# Nanobody design against an alpha/beta hydrolase family protein

Target, an alpha/beta hydrolase family protein: MTTFALIHGGGGSGWDFHLLVPELAARGHDAVAPDLPITDPAAGLDSFAETVLDALGDRTDVAVVGHSYGGFTAPLVAAKVRARLLVYLAGMIPAPGEPPGQWWGNTGFASPAGLNDLETYFNDVPPELARECQARGREQASREGGEPWPLPAHPDVPTRVLLCRDDRFFTRDFQRRVARERLGLEPDEIDGSHCVALSRPAELADRLISYL

Starting nanobody, numbered sequentially along the chain: QVQLVETGGGLVQAGGSLRLSCAASGRTSSLDTIAWFRQAPGTEREFVALIKVSGSTKYADSVKGRFVISRDNDKNMAYLQMNSLKSEDTAIYYCGANGGVFFRFPGSERGYDYWGQGTQVTVSS

The predicted pose of the binder on its target:
């Protein structure tokens, strides 16, 4: 039994994985999906990583999944627990010394124009579920955006990049380019929007387990 | 990099109106969210309003119904129309921006990576 550490994106919470956790459990795998302390102005990436480590406790067989902005935290956790697997799920891939706030310009990210939030992030999520996700959003008050990303190199952990084929926030071509440039990896692909853990939790669970 | 410049501040009578502008230059194609914050003497910087590139908006409760945020993506401009101004609206108003890391509406100044120098708004009674 592998434990999945599921790390939410900006403004999110562990609730973002509430449909994925049962699918992993049905397949014999434990999961933790803690709420990162994003509302605390004193918290940074070190606090985020510590929150995940605390939720993991004594577990030793760990796979780490970073969704979106969770990509800045996931490699820190993976390094500390010597994870068997690190997955960037539509994830932001960090660079040593780069503050998360500079990532957008440094990667050449182009914001989608002409799309509302439902069209951008939730284009395959049932509308009622998408509205609940939006309503559960938390203010990102934490300090990490201005601080250098702390690892000197990407951790030596088996790593997968999994892009969502229908993601309109991080387009397929953008994610492929960043993964190649920063990790030298070709992404795997899954059908779905940026929020695939809400729209296709069973398919996502199968894919994550296939990497073990 | 992105540079932000605010204009349109000044002195206005209570009940009056002002329109603030925020001009963005540099790598503006990476920007998603533009927001206005304000800071009165002796207080912390507080959220006023934001607008995403999608057109989605959020307002602080204290300004709902009186302030309207808008943007012109072609000109890399955001605007804050401030109506029915009160003396408690007196503050330095700052424009902030980020690349959209927060697809939910961020109300904290720490969610913004680029800032202007600010423009003073003074509402006299």
């Amino acid at each position: 039994m592998t434990t999945f550490a599921l790390i939410h994106g900006g403004g999110g919470s562990g609730w973002d994985f509430h449909l994925l956790v049962p699918e992993l459990a049905a397949r014999g795998h434990d999961a933790v999906a803690p709420d990162l302390p994003i509302t605390d102005p004193a918290a940074g990436l070190d606090s985020f990583a510590e929150t995940v480590l605390d939720a993991l406790g004594d577990r030793t067989d760990v796979a780490v999944v970073g969704h979106s902005y969770g990509g800045f935290t996931a490699p820190l956790v993976a390094a500390k627990v010597r994870a068997r697997l690190l997955v960037y799920l539509a994830g932001m891939i960090p660079a040593p010394g780069e503050p998360p706030g500079q990532w957008w310009g440094n990667t050449g990210f182009a914001s989608p124009a002409g799309l509302n939030d439902l069209e951008t992030y939730f284009n395959d999520v049932p509308p009622e579920l998408a509205r609940e996700c939006q309503a559960r959003g938390r203010e990102q008050a934490s300090r990490e955006g201005g601080e250098p990303w702390p690892l000197p190199a990407h951790p030596d952990v088996p790593t997968r990049v999994l892009l969502c084929r229908d993601d309109r926030f991080f387009t397929r071509d953008f994610q492929r380019r960043v993964a190649r440039e920063r990790l030298g990896l070709e992404p795997d692909e899954i059908d779905g929007s940026h929020c695939v853990a809400l729209s296709r939790p069973a398919e996502l669970a199968d894919r994550l387990i296939s990497y073990l | 990099q992105v540079q932000l410049v605010e204009t349109g501040g000044g002195l206005v009578q209570a009940g009056g109106s002002l329109r603030l502008s925020c001009a963005a230059s540099g790598r503006t194609s990476s920007l998603d969210t533009i927001a206005w914050f304000r800071q009165a003497p002796g207080t912390e910087r507080e959220f006023v309003a934001l607008i995403k590139v999608s057109g989605s908006t959020k307002y602080a409760d204290s300004v709902k119904g009186r302030f309207v945020i808008s943007r012109d993506n072609d000109k890399n401009m955001a605007y804050l129309q401030m109506n029915s101004l009160k003396s408690e609206d007196t503050a330095i108003y700052y424009c902030g921006a980020n690349g959209g890391v927060f697809f939910r509406f961020p109300g904290s100044e720490r969610g913004y990576d680029y800032w202007g120098q600010g423009t003073q708004v003074t509402v006299s009674s």

All structures and outcomes here are computed predictions, not laboratory measurements.

## Mutant 1: Ser56→Phe, Phe105→Tyr, Gly107→Asn, Arg110→Ile

Problem: The starting nanobody is the first working design. It has no reliable placement on the target, so its contacts are unknown. What follows from Ser56→Phe in CDR2 together with Phe105→Tyr, Gly107→Asn and Arg110→Ile in CDR3?

Solution: The modelled interaction gets weaker. The mutant cannot be placed reliably either, leaving no contacts to explain why.

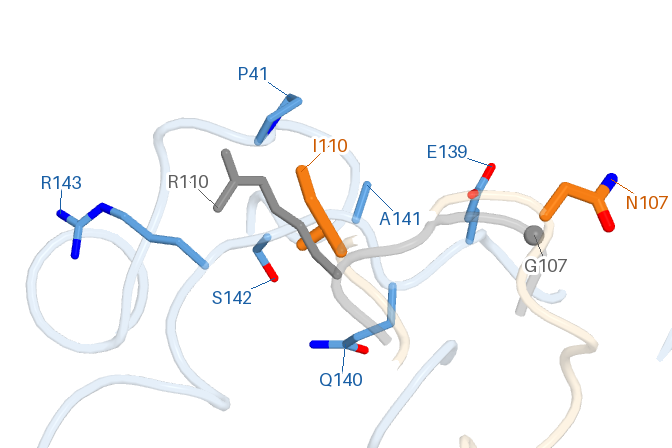
Binder changes Arg110→Ile and Gly107→Asn, old side chains gray and new ones orange, with target residues including Pro41, Glu139 and Gln140 in blue. Each close-up shows one of several predicted models, with close polar atoms joined by dashes; the text follows the consensus of the predictions, so the two can differ.

## Mutant 2: Phe103→Arg, Gly111→Lys

Problem: Both changes add positive charge to CDR3, one at the expense of an aromatic ring. Does this help?

Solution: The pair is predicted to be harmful and is dropped. The binder's position stays uncertain.

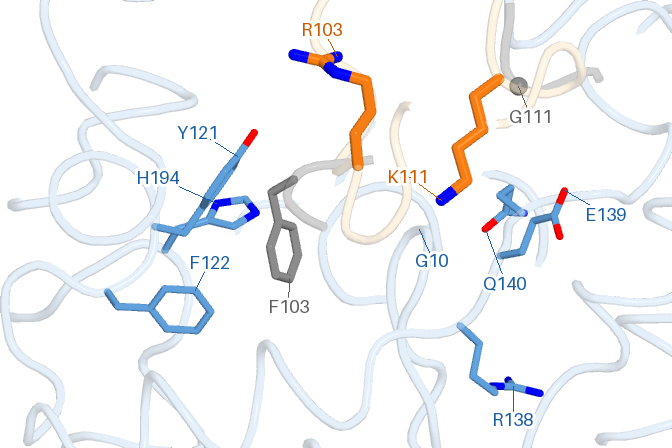
Phe103→Arg and Gly111→Lys, with target Tyr121, Phe122 and Glu139.

## Mutant 3: Leu31→Phe, Asp32→Pro, Ser54→Asp

Problem: CDR1 gains a ring at 31 and trades an acid for proline at 32, while CDR2 gains an acid at 54. What happens?

Solution: Predicted binding weakens, with no dependable structure to suggest a cause.

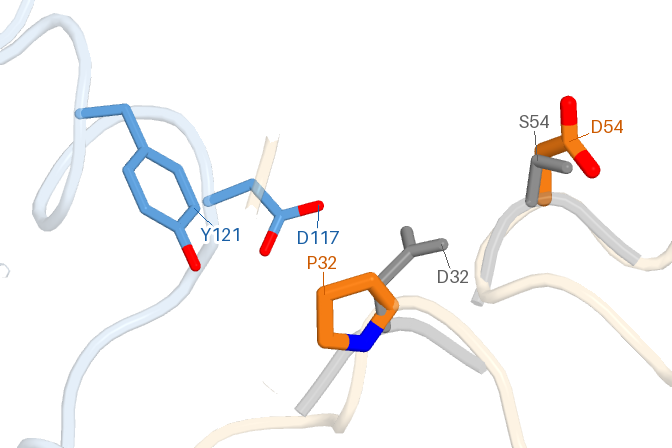
Ser54→Asp and Asp32→Pro in overlay, with target Asp117 and Tyr121.

## Mutant 4: Gly99→Ser, Gly100→Asn, Phe102→Tyr

Problem: Two flexible CDR3 glycines receive polar side chains, and a nearby ring gains a hydroxyl. Is a more polar loop preferred?

Solution: This version is computed to be harmful. How it would meet the target is unresolved.

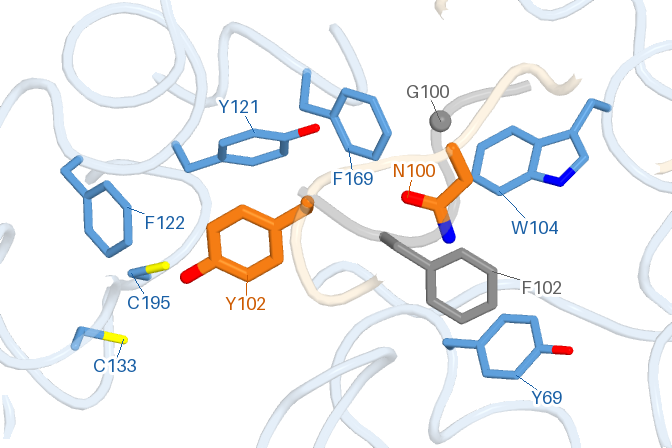
Phe102→Tyr and Gly100→Asn, with target Tyr69, Trp104 and Phe169.

## Mutant 5: Phe103→Glu, Arg104→Gln, Phe105→His

Problem: CDR3 exchanges two phenyl rings and a positive charge for an acid and two polar groups. How does it fare?

Solution: The modelled interaction is weaker than the working design's, and no trustworthy contacts emerge.

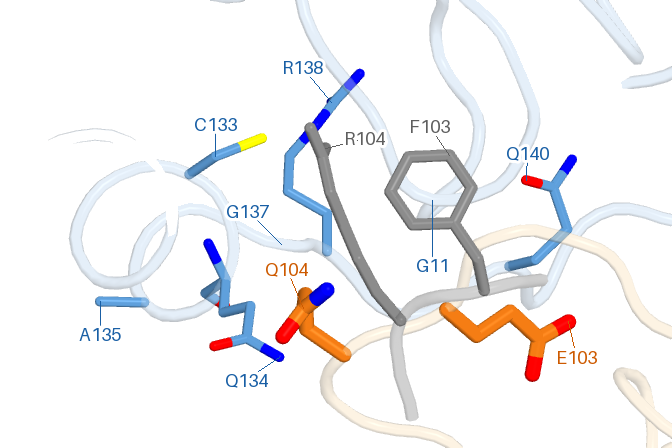
Arg104→Gln and Phe103→Glu, with target Gln134, Arg138 and Gln140.

## Mutant 6: Gly99→Asn, Val101→Pro, Phe103→Tyr

Problem: CDR3 takes on an amide, a backbone-restricting proline and a hydroxyl. What is the effect?

Solution: These changes are predicted to be harmful, again without a settled binding position. The starting sequence remains the working design.

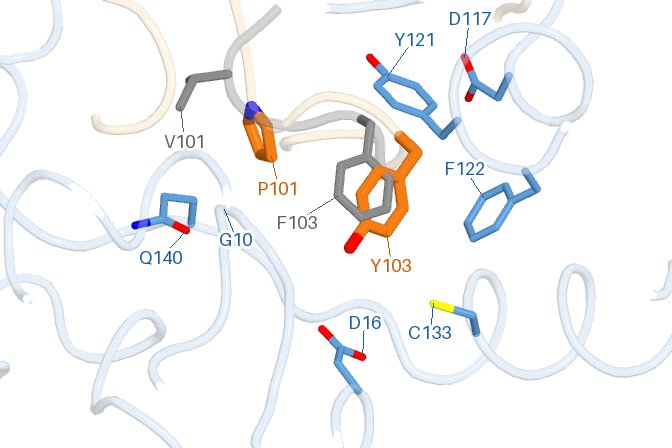
Phe103→Tyr and Val101→Pro, with target Asp117, Tyr121 and Phe122.

## Mutant 7: Gly100→Pro, Gly107→Lys

Problem: Two CDR3 glycines, neither with known contacts, become a proline and a positively charged lysine. What results?

Solution: The modelled interaction gets stronger, and this mutant becomes the working design. The binder now has a defined position. Its Pro100 rests against target Trp104, Phe109 and Phe169, and its Lys107 backbone hydrogen-bonds to target Glu139. Proline's nonpolar ring suits aromatic surfaces, and replacing glycines may steady the loop, though neither change is tested alone.

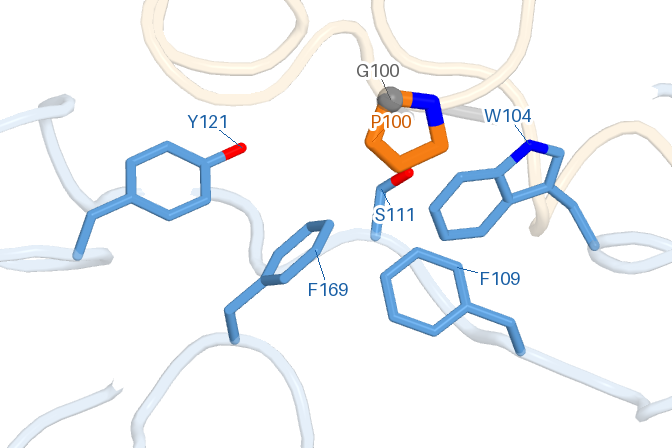
Gly100→Pro, with target Trp104, Phe109 and Phe169.

## Mutant 8: Gly99→Val, Phe103→Tyr, Pro106→Tyr, Lys107→Gly

Problem: In CDR3, Gly99 grazes target Trp104, and Phe103 lies against target Asp117, Tyr121, Phe122, Cys133 and Gln134. Binder Pro106 brushes target Glu139, to which the Lys107 backbone bonds. What does replacing all four do?

Solution: Predicted binding gets much weaker, and the defined position is lost. Restoring glycine may loosen the loop, or the larger side chains may crowd it.

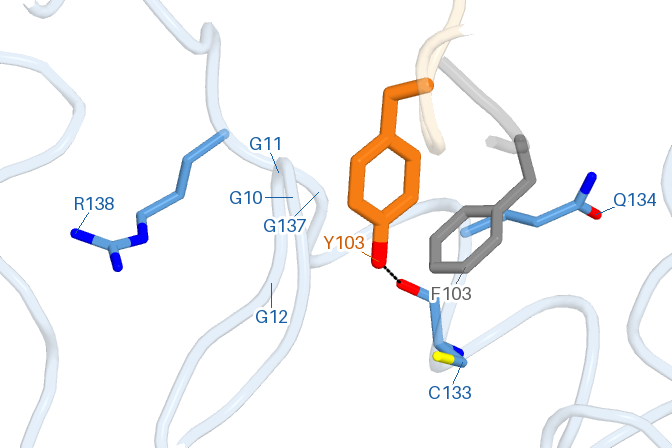
Phe103→Tyr, with target Gly11, Cys133 and Gln134.

## Mutant 9: Ser30→Arg, Arg110→Leu, Asp113→Ala

Problem: Ser30 in CDR1 contacts target Trp104 and makes a backbone hydrogen bond to target Ser111. In CDR3, Arg110 leans on target Pro41 and Asp113 skims target Gly101. Does adding charge to CDR1 and removing charges from CDR3 help?

Solution: The set is predicted to be very harmful, leaving no reliable placement. Arginine could be too bulky at 30, but the CDR3 changes may equally be responsible.

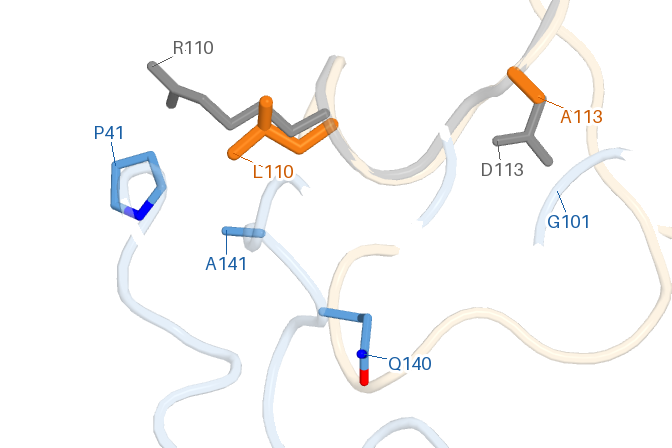
Arg110→Leu and Asp113→Ala in overlay, with target Pro41 and Gly101.

## Mutant 10: Ser29→Tyr, Gly99→Glu, Arg110→Leu

Problem: Ser29 in CDR1 bonds backbone to backbone with target Ser111. In CDR3, Gly99 lightly touches target Trp104 and Arg110 meets target Pro41. How do tyrosine, glutamate and leucine compare?

Solution: The modelled interaction weakens sharply and its geometry becomes uncertain. A negative charge beside target Trp104 is one possible cost among three changes.

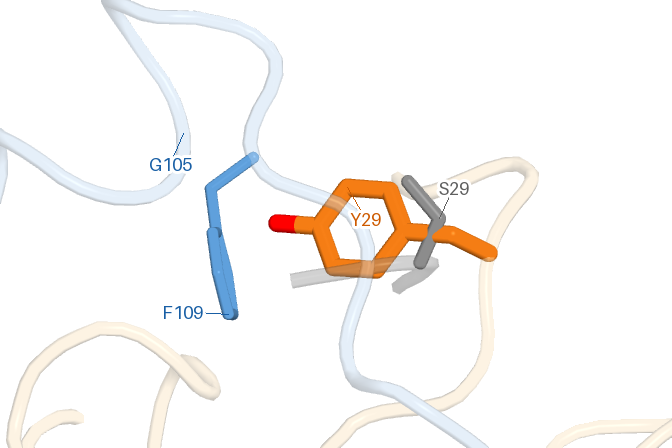
Ser29→Tyr in overlay, with target Gly105 and Phe109.

## Mutant 11: Leu31→Ile, Phe103→Tyr, Phe105→Arg, Pro106→Tyr

Problem: The backbone of CDR1's Leu31 bonds to target Ser111. In CDR3, Phe103 occupies the patch around target Tyr121, Phe105 grazes target Asp117 and Glu139, and Pro106 also brushes that glutamate. What happens when all four change?

Solution: Binding is computed to be far weaker. Arginine might seem suited to the nearby acids, but no dependable complex forms, and the cause is unclear.

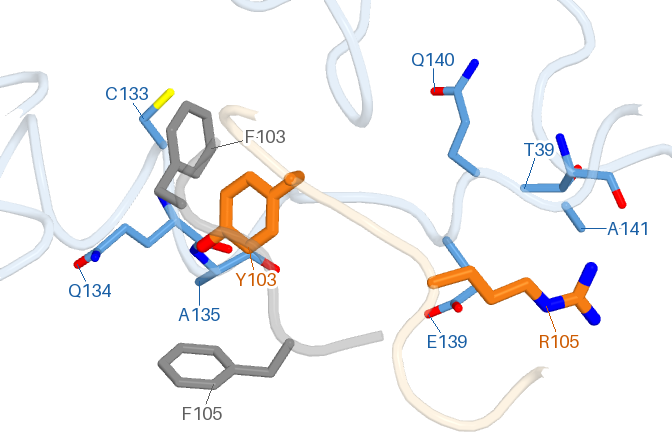
Phe103→Tyr and Phe105→Arg in overlay, with target Cys133, Gln134 and Glu139.

## Mutant 12: Leu31→Ile, Gly99→Glu, Pro106→Tyr, Lys107→Gly

Problem: Leu31 in CDR1 and Lys107 in CDR3 make backbone hydrogen bonds to target Ser111 and Glu139, respectively. CDR3's Gly99 and Pro106 only skim target Trp104 and Glu139. Is this combination tolerated?

Solution: It is predicted to be very harmful, so mutant 7 remains the working design. The binder cannot be placed, and although each change also appears in an earlier weakened mutant, none can be blamed individually.

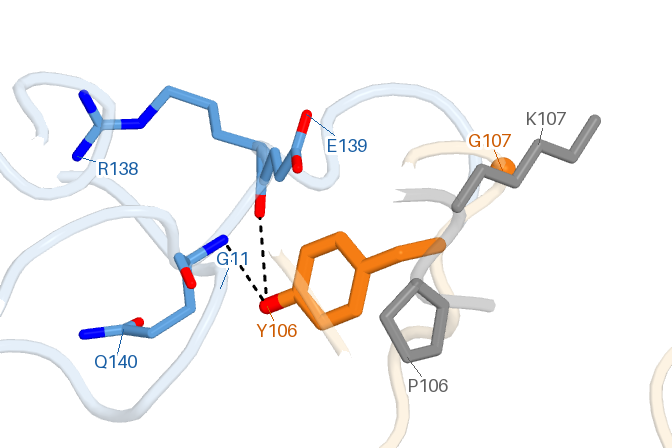
Pro106→Tyr and Lys107→Gly, with target Arg138, Glu139 and Gln140.

## Mutant 13: Ser29→Gly, Gly99→Leu, Phe103→Gly, Phe105→Asn

Problem: Ser29 in CDR1 pairs with the backbone of target Ser111. In CDR3, Gly99 grazes target Trp104, Phe103 covers the patch including target Tyr121 and Phe122, and Phe105 brushes target Asp117 and Glu139. What comes of enlarging 99 while shrinking the others?

Solution: The modelled interaction gets much stronger, and all four changes enter the working design. Binder Leu99 packs against target Gly101 and Trp104, while binder Gly103 bonds backbone to backbone with target Gln140. Binder Gly29 keeps its hydrogen bond, and Asn105 just reaches target Glu139.

Elsewhere, binder Gln1 gains contact with target Gln102, and binder Val101 with target Trp104 and Gln140. Binder Phe102 loses its packing against target Tyr69 and Trp104 and its backbone bond to target Tyr121.

The loop appears to reseat. Leucine may supply a nonpolar reach that serine, asparagine, valine and glutamate lack at 99, and glycine at 103 may let the backbone approach closely. Their separate shares are unknown.

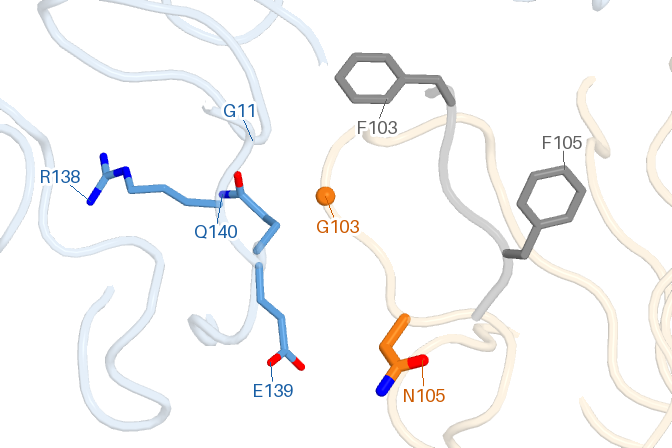
Phe103→Gly and Phe105→Asn in overlay, with target Gly11, Glu139 and Gln140.

## Mutant 14: Ser30→Ala, Thr33→Ala, Val101→Ile

Problem: In CDR1, Ser30 touches target Trp104 and Phe109 and bonds through its backbone to target Ser111, while Thr33 has no consistent contact. CDR3's Val101 sits against target Tyr69, Trp104 and Gln140. Do these modest changes matter?

Solution: They are predicted to be helpful and join the working design. Ala30 keeps the backbone bond without the packing, Ala33 still lacks a steady partner, and Ile101 meets the same residues as valine. Its extra carbon may fill that largely aromatic site better, although the contacts alone do not explain the gain.

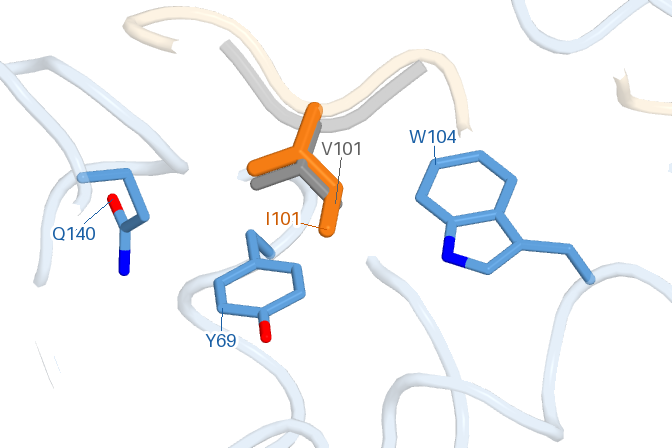
Val101→Ile, with target Tyr69, Trp104 and Gln140.

## Mutant 15: Gly29→Ser, Gly103→Tyr

Problem: Gly29 in CDR1 and Gly103 in CDR3 hydrogen-bond to the backbones of target Ser111 and Gln140, respectively. What does giving them side chains do?

Solution: The modelled interaction gets weaker, and neither change is kept. Binder Ser29 retains its bond, adds another to the backbone of target Phe109 and touches target Ala110. Binder Tyr103 trades its bond for packing against target Gly11 and Gly137, and binder Lys52 gains a salt bridge with target Asp117.

However, binder Gln1 and Phe102 lose hydrogen bonds to target Gln102 and Gly11, respectively, and binder Ile101 leaves target Tyr69. The ring may displace CDR3, costing more than the new contacts return.

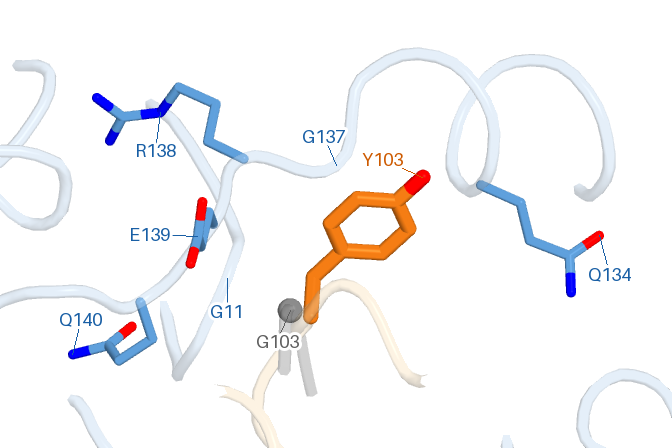
Gly103→Tyr, with target Gly11, Gly137 and Gln140.

## What this target wants from a binder

The best design is mutant 14, predicted to bind far more strongly than the start: QVQLVETGGGLVQAGGSLRLSCAASGRTGALDAIAWFRQAPGTEREFVALIKVSGSTKYADSVKGRFVISRDNDKNMAYLQMNSLKSEDTAIYYCGANLPIFGRNPKSERGYDYWGQGTQVTVSS

It carries Ser29→Gly, Ser30→Ala, Thr33→Ala, Gly99→Leu, Gly100→Pro, Val101→Ile, Phe103→Gly, Phe105→Asn and Gly107→Lys.

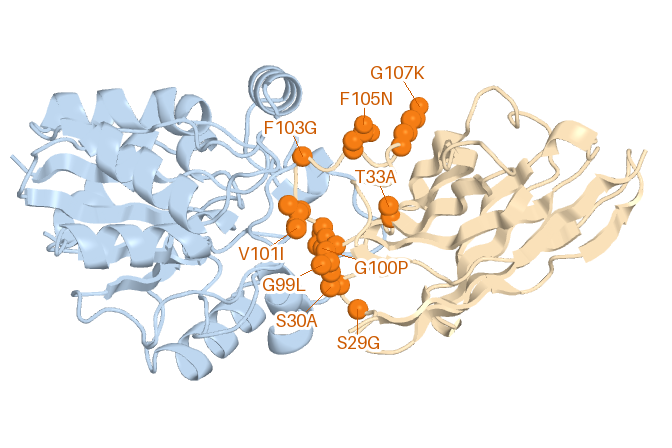
The whole final complex, target pale blue and binder pale orange, with side chains that differ from the start as orange spheres.

The predictions favor a nonpolar CDR3 stretch, Leu99, Pro100 and Ile101, against target Trp104 and the aromatics Tyr69, Phe109 and Phe169. Binder Phe102 adds an aromatic residue against target Gly11 and Tyr121, and glycine is preferred at 103.

Backbone hydrogen bonds carry much of the rest: binder residues 29–31 to target Ser111, binder Val53 to target Gly114, and binder Phe102 and Gly103 to target Gly11 and Gln140. Small residues suit 29 and 30. The binder's polar Gln1 and Arg27 both bond to target Asn106.

The predictions disfavor combinations with bulk at 29 or 30, glutamate at 99, tyrosine at 103 or 106, a return to glycine at 107, or loss of Arg110. Because every mutant combines changes, these preferences at single positions remain inferences.